# Nanobody swaps against the recombination enhancement RecA-dependent nuclease

Target nuclease: MATKAEKEWMNRVSEIGCIVCLNEYGEGSPAEMHHVNAHGMGLRSDNYSVIPLCPAHHRTGGHGVAVHAGKETWEKRFGYEIDLLEQVREILNA

Starting nanobody, numbered sequentially along the chain: DVQLQASGGGSVQAGGSLRLSCVASQNLSPNAVLGWYRQVPGSQRERVALIWRESTRYAGSVEGRFTISRDNAKNSIYLQMNNLKPEDSAVYYCRALYRRSYWGQGTQVTVSS

Co-folded model of the target and the binder:
Amino acid sequence: MATKAEKEWMNRVSEIGCIVCLNEYGEGSPAEMHHVNAHGMGLRSDNYSVIPLCPAHHRTGGHGVAVHAGKETWEKRFGYEIDLLEQVREILNA
Amino acid sequence: DVQLQASGGGSVQAGGSLRLSCVASQNLSPNAVLGWYRQVPGSQRERVALIWRESTRYAGSVEGRFTISRDNAKNSIYLQMNNLKPEDSAVYYCRALYRRSYWGQGTQVTVSS
């Protein structure tokens, strides 16, 4: 149940494109919202703790490419989720 | 790992100017979010200025007086501070956000009335 403000935030995050593609290749790609938190059963406030990831980096890319296929390896390669979240937030505040 | 070295702080009278510099140990991605933050003892570190690509944003208290810039050839971030006021006194930290969060060690700015 996202509020209007949360939906607007997630739309702005989506416009960045995949944050991993942006960092690694210079351009974002069409992205899904990946919630960053210790608990995937987030409250509504979790809708501000999202990073944009393309399907490959989010769920389908396999070992060392998709965060859902191995978070530790993914973070070693692409950056910590919490730092990428901060990067997204600061991009939108710049 | 990126190391950031901040410099350019010092003491100045109100109305004066200072230019802070922050040099990175390696090239900064054009997609990095770069910024300056400041902290006075007993308070939270606050955002002063951000730059991302062509976009800049400033805290309301410094807008019109401070200018953030980058020089990619020198791996450097700058903060030009004009018309300084005593309330601008703080330790200023540069920051780079790109995969990881990297902070400079800080440089003290002291503005006397």
């Amino acid at each position: 149940m996202a509020t209007k403000a949360e939906k607007e935030w997630m739309n702005r995050v989506s416009e960045i494109g995949c944050i991993v593609c942006l960092n690694e290749y210079g351009e974002g790609s069409p992205a899904e919202m990946h919630h960053v938190n210790a608990h995937g059963m987030g409250l509504r406030s979790d809708n501000y703790s999202v990073i944009p990831l393309c399907p490959a980096h989010h769920r389908t890319g396999g070992h060392g490419v998709a965060v859902h296929a191995g978070k530790e390896t993914w973070e070693k390669r692409f950056g910590y989720e919490i730092d990428l979240l901060e990067q997204v937030r600061e991009i939108l505040n710049a | 790992d990126v190391q950031l070295q901040a410099s350019g702080g010092g003491s100045v009278q109100a109305g004066g100017s200072l230019r802070l510099s922050c040099v990175a140990s390696q090239n900064l991605s054009p997609n990095a979010v770069l910024g300056w933050y400041r902290q006075v003892p007993g308070s939270q570190r606050e955002r002063v200025a951000l730059i991302w690509r062509e976009s800049t944003r400033y805290a309301g208290s410094v807008e019109g007086r401070f200018t953030i810039s980058r020089d990619n050839a020198k791996n450097s971030i700058y903060l030009q501070m004009n018309n300084l006021k005593p309330e601008d006194s703080a330790v200023y930290y540069c920051r780079a956000l790109y995969r990881r969060s990297y902070w400079g060690q800080g440089t003290q700015v002291t503005v006397s009335s």

All structures and binding effects here come from computation, not measurement.

## R57Y

Problem: Would the R57Y mutant, changed in CDR2, be expected to bind less well than the starting design?

Solution: No, it is expected to bind better. R57 packs on target N93 and A94 and hydrogen-bonds to the N93 backbone, whereas tyrosine touches only A94. Binder N31 and R99 also lose contacts, so the contacts do not explain the gain. This mutant becomes the template, the best design so far, on which further swaps are made.

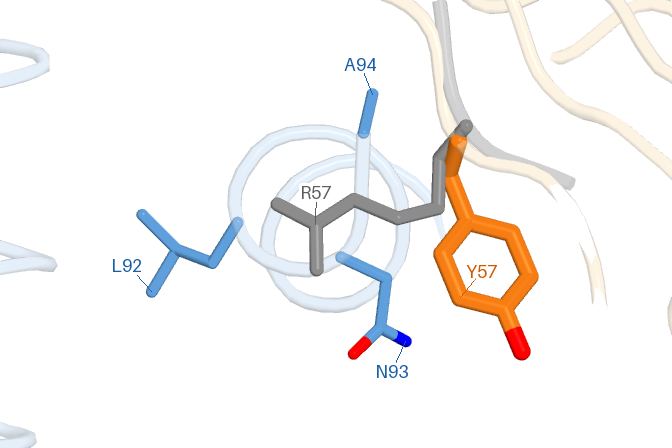
R57Y near target N93 and A94, with the old side chain gray, the new one orange and target residues blue. The close-ups each come from a single predicted structure, whose polar contacts are dashed; the description keeps to bonds found in a majority of the models.

## Y57L

Problem: Judge the Y57L mutant: does predicted binding drop?

Solution: Yes, it drops. Leucine reaches target N93 as well as A94, and binder N31 regains a hydrogen bond to the backbone of target L22, but binder L50 loses its packing on N93 and A94. A flat ring may fit this end of the target better. The template keeps Y57.

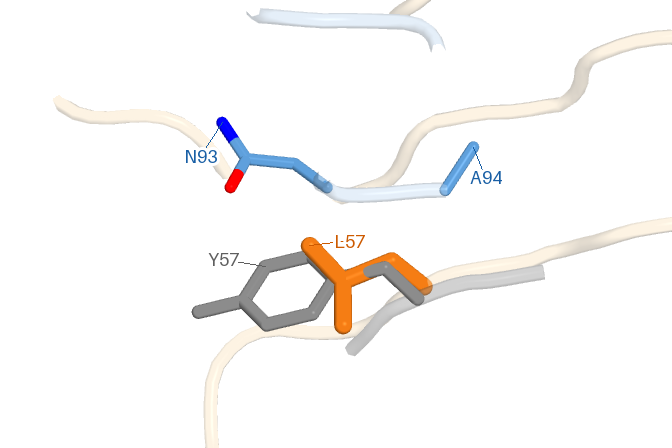
Y57L beside target N93 and A94.

## R99H

Problem: Following R99H in CDR3, how does the binder compare with the template?

Solution: It is predicted to bind far worse. R99 packs on target N23, forms a salt bridge with E24 and hydrogen-bonds through its own backbone to Q87. Histidine, shorter and mostly uncharged, keeps only the N23 packing, suggesting that reach and charge matter. R99 stays.

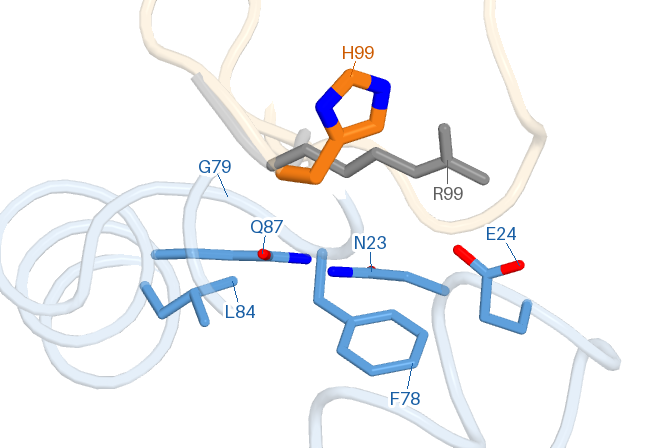
R99H among target N23, E24 and Q87.

## R95K

Problem: How would predicted binding shift if CDR3 took on R95K?

Solution: It would be expected to weaken. R95 forms salt bridges with both E86 and E90 on a target helix, while lysine pairs only with E86. Arginine's broad, forked tip probably spans the glutamates better than a single amino group can. The template retains R95.

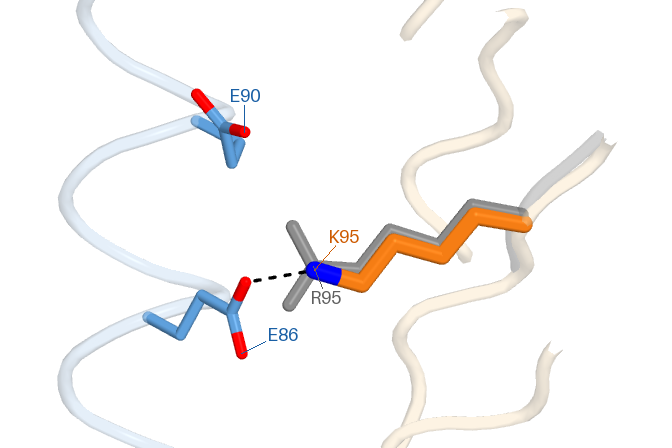
R95K with target E86 and E90.

## W52I and R100V

Problem: Is weaker binding expected with W52I in CDR2 and R100V in CDR3?

Solution: Yes, far weaker binding is predicted. In the template, W52 packs on target I91, and R100 on target G79 and Y80. The mutant docks differently, with I52 against target D83 and V100 lacking any steady contact. Neither swap can be blamed separately, and neither is kept.

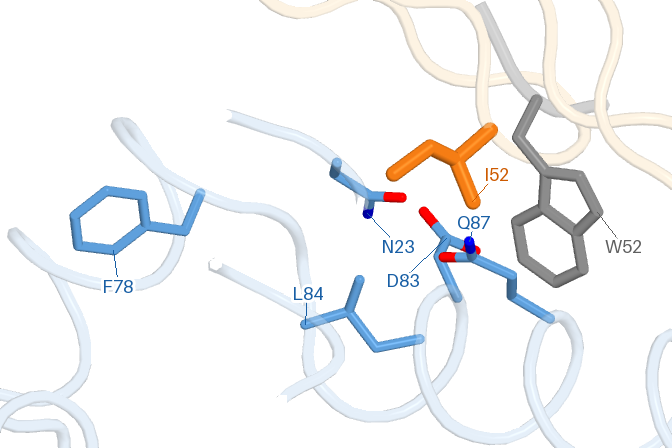
W52I near target D83, L84 and Q87, with the two designs superimposed.

## L50D and L97Y

Problem: Judge the mutant with L50D in CDR2 and L97Y in CDR3: does predicted binding drop?

Solution: Yes, steeply, and no reliable arrangement of the two proteins emerges. L50 had packed on target E90, N93 and A94, and L97 on target E86, Q87 and E90. Aspartate might be repelled by E90, and tyrosine might crowd the helix, but their effects cannot be separated. Both leucines stay.

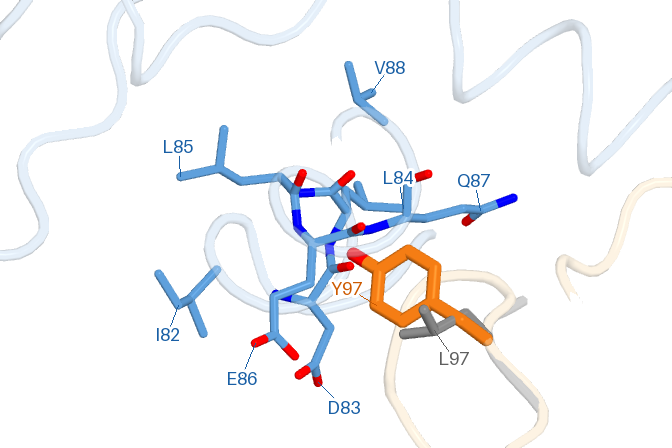
L97Y near target E86 and Q87, with the two designs superimposed.

## W52Y and Y98R

Problem: Following W52Y in CDR2 and Y98R in CDR3, how does the binder compare with the template?

Solution: It is predicted to bind better. Y52 preserves the aromatic packing on target I91. Like the tyrosine before it, R98 packs on target N23 and hydrogen-bonds to its backbone. Binder R100 moves from target Y80 to D83, and binder L50 leaves target E90. Added positive charge may suit this acidic surface, though neither swap earns individual credit. Both enter the template.

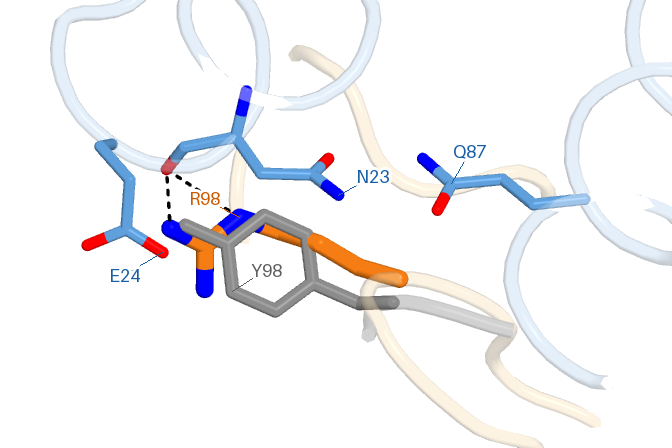
Y98R beside target N23, E24 and Q87.

## R99P

Problem: How would predicted binding shift if CDR3 took on R99P?

Solution: It would be expected to weaken sharply. The binder sits differently, with P99 on target I91 and A94 rather than by N23, E24 and Q87. Proline lacks both a charge and a backbone NH, and its rigidity may reshape the loop. The swap is discarded.

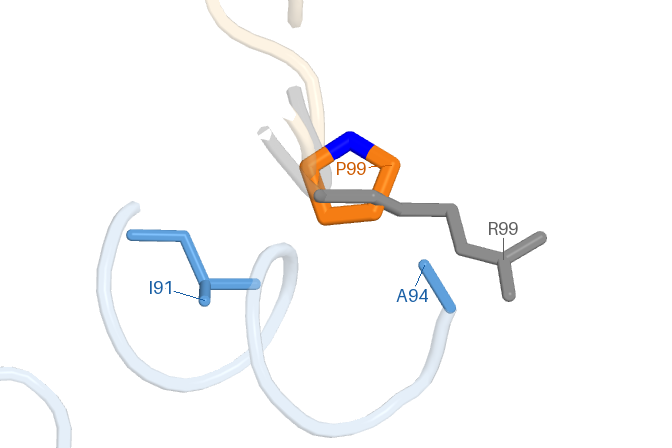
R99P near target I91 and A94, with the two designs superimposed.

## R99S

Problem: Would the R99S mutant be expected to bind less well than the template?

Solution: Yes, much weaker binding is expected. Serine only grazes target N23, Q87 and nearby residues, the salt bridge to E24 disappears, and binder R100 loses target D83. A small polar group apparently cannot replace the long, charged arginine, which remains.

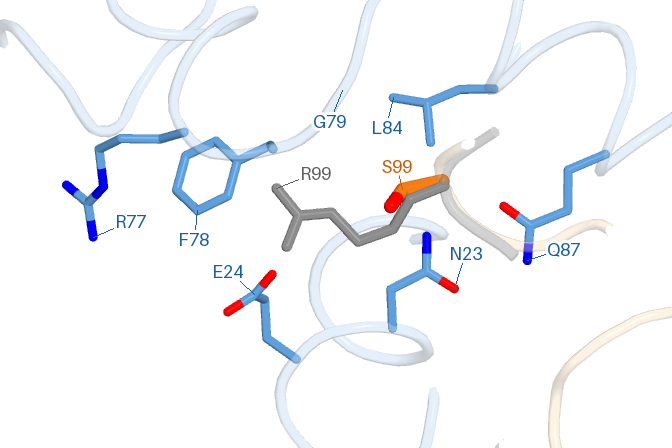
R99S among target N23, E24, F78 and Q87.

## S55N

Problem: Judge the S55N mutant, changed in CDR2: does predicted binding drop?

Solution: No, it holds about steady. Serine and asparagine both merely brush target A94, so this position probably lies too far out for a modest polar swap to matter. The template keeps S55.

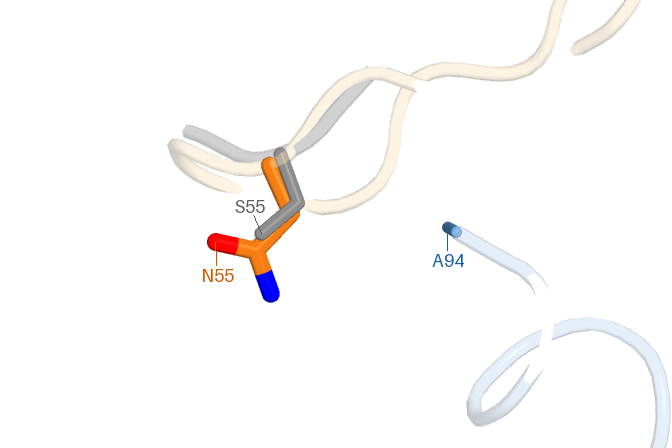
S55N near target A94.

## Y52V

Problem: Following Y52V in CDR2, how does the binder compare with the template?

Solution: It is predicted to bind far worse. Y52 rests on target I91, whereas V52 meets target D83 in an altered docking arrangement, as I52 did earlier. Since this swap is made alone, it suggests that a large ring here helps hold the binder in place. Y52 stays.

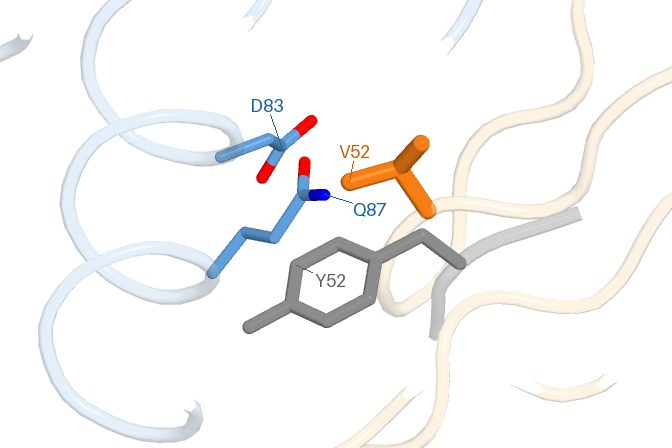
Y52V near target D83 and Q87, with the two designs superimposed.

## L97F

Problem: How would predicted binding shift if CDR3 took on L97F?

Solution: It would be expected to fall sharply, and the complex cannot be modelled with confidence. Leucine lies against target E86, Q87 and E90. Phenylalanine is also hydrophobic, so its bulk and shape are the likelier problem, consistent with the earlier mutant containing L97Y. The template is unchanged.

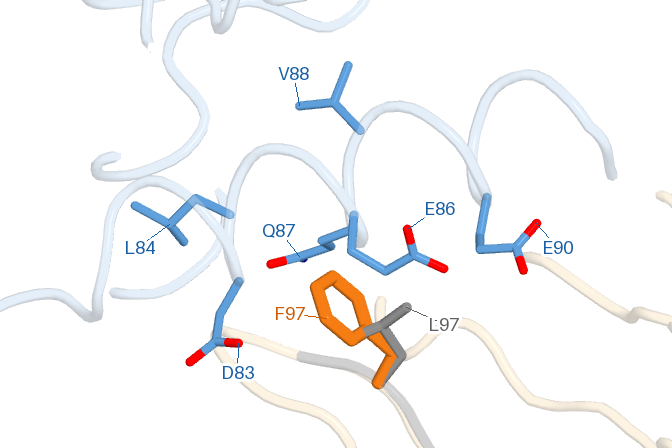
L97F by target E86, Q87 and E90, with the two designs superimposed.

## V33H

Problem: Is weaker binding expected with V33H in CDR1?

Solution: Yes, far weaker binding is predicted, with no dependable placement on the target. V33 packs against target E90 and I91, where a larger, polar ring probably does not fit. Valine is retained.

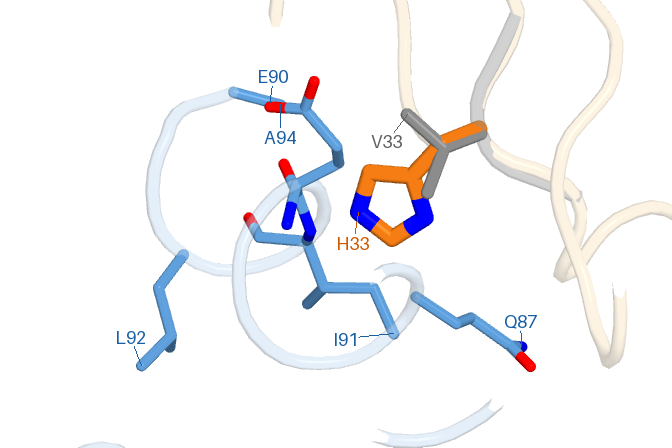
V33H by target E90 and I91, with the two designs superimposed.

## L50E and Y52I

Problem: Judge the mutant with L50E and Y52I in CDR2: does predicted binding drop?

Solution: Yes, greatly, and the binder's position becomes uncertain. The template's L50 covers target N93 and A94, and Y52 covers target I91. Losing the ring could suffice, as Y52V suggests, so any harm from placing glutamate near target E90 remains unproven. Neither swap is adopted.

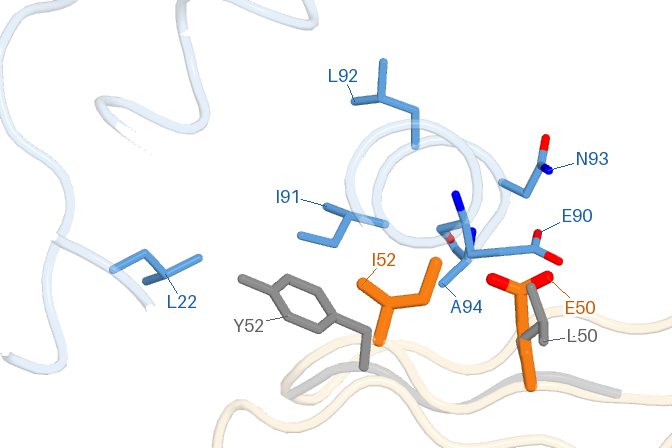
L50E and Y52I near target E90, I91, N93 and A94, with the two designs superimposed.

## L97I

Problem: Following L97I in CDR3, how does the binder compare with the template?

Solution: It is predicted to bind better. Isoleucine keeps the packing on target Q87 and E90 but gives up E86, so extra contact is not the explanation. With the same size as leucine and a branch nearer the backbone, it may fit the helix more neatly or steady the loop. I97 joins the template.

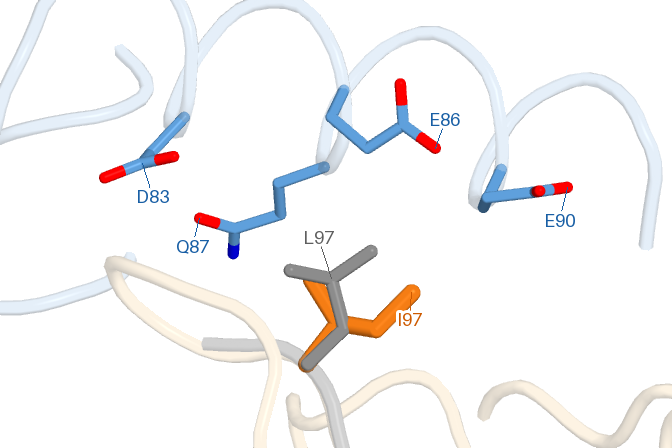
L97I against target E86, Q87 and E90.

## N31T

Problem: How would predicted binding shift if CDR1 took on N31T?

Solution: It would be expected to change little. N31 packs on target L22 and, in this template, hydrogen-bonds to the backbone of target G26. Threonine packs on both without that bond, while binder R99 gains packing and a hydrogen bond at target F78. These changes may offset each other. N31 stays.

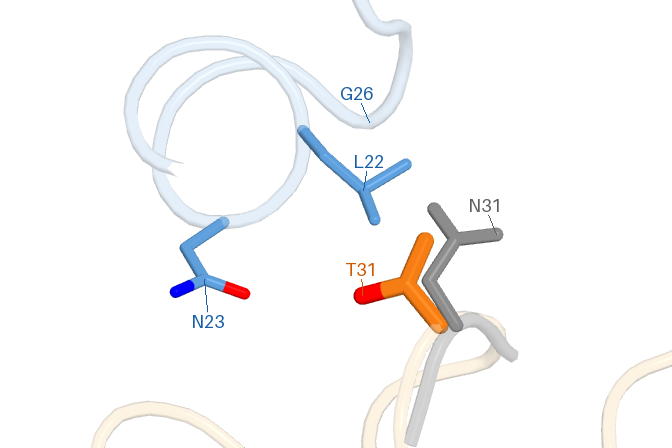
N31T beside target L22, N23 and G26.

## R99V

Problem: Would the R99V mutant, changed in CDR3, be expected to bind less well than the template?

Solution: Yes, much weaker binding is expected, and no convincing complex forms in the model. R99 here engages target N23, E24, Q87 and the backbone of R77. Valine's short hydrocarbon side chain offers neither a salt bridge nor hydrogen bonds, again pointing to a need for reach and charge. R99 is kept.

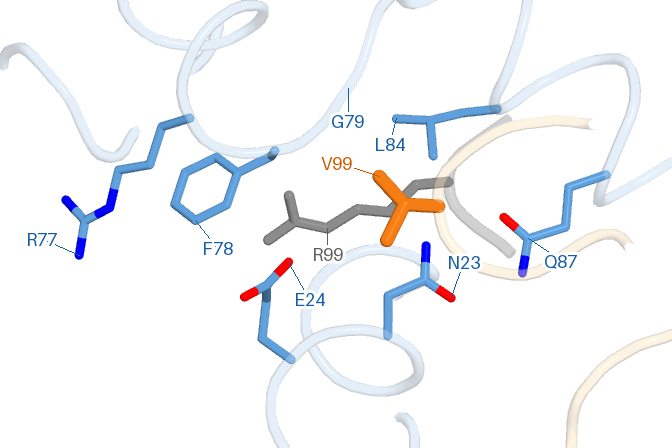
R99V among target N23, E24, R77 and Q87, with the two designs superimposed.

## L50Y and Y52S

Problem: Judge the mutant with L50Y and Y52S in CDR2: does predicted binding drop?

Solution: Yes, heavily, leaving no trustworthy docking. The swaps replace the leucine on target N93 and A94 and remove the ring from target I91. A tyrosine at 50 apparently cannot stand in for one at 52, although each swap's share is unknown. The template stands.

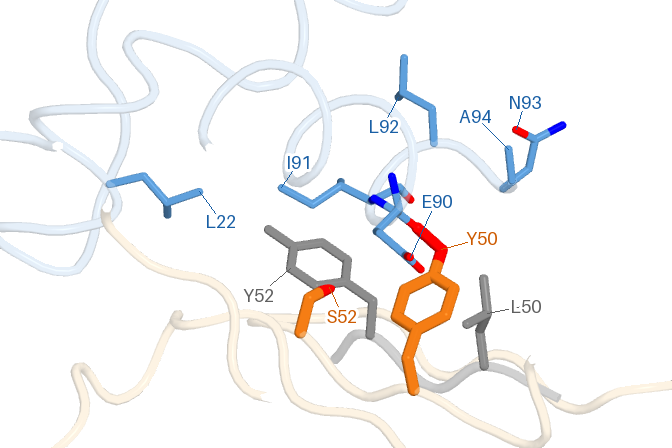
L50Y and Y52S near target I91, N93 and A94.

## What this target wants

The best design carries W52Y, R57Y, L97I and Y98R. It is predicted to bind far better than the starting nanobody, with a confidently modelled interface.

Final sequence: DVQLQASGGGSVQAGGSLRLSCVASQNLSPNAVLGWYRQVPGSQRERVALIYRESTYYAGSVEGRFTISRDNAKNSIYLQMNNLKPEDSAVYYCRAIRRRSYWGQGTQVTVSS

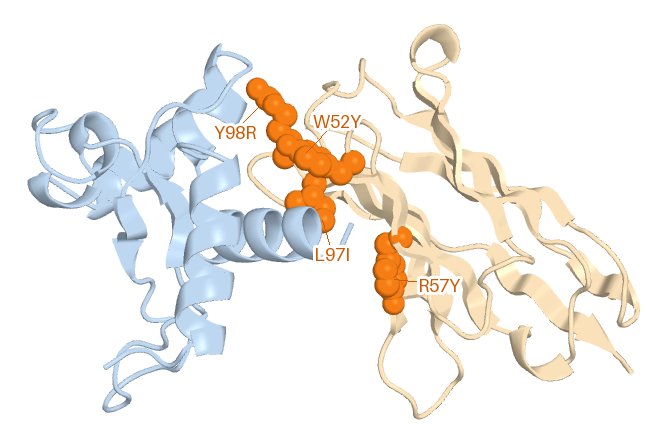
The final complex, with the target pale blue, the binder pale orange and side chains that differ from the start as orange spheres.

The predictions favor arginines facing the target's acidic residues: binder R95 spanning E86 and E90, and binder R99 pairing with E24 while touching N23, R77 and Q87. Binder R98 and R100 meet target N23 and D83, though neither is tested alone. Framework Y37 and R47, never varied, also engage target E90.

Around these charges, the predictions favor closely fitting side chains: a compact valine at binder 33 on target E90 and I91, isoleucine at 97 on Q87 and E90, an aromatic ring at 52 on I91, and tyrosine at 57 on A94. Leucine at 50, on target N93 and A94, is the cautious choice, since it is only ever replaced alongside another swap. Binder positions 31 and 55 tolerate the small polar alternatives tried.

The predictions argue against replacing R99, substituting lysine at 95, putting rings at 33 or 97, or trading the ring at 52 for a smaller, nonaromatic side chain.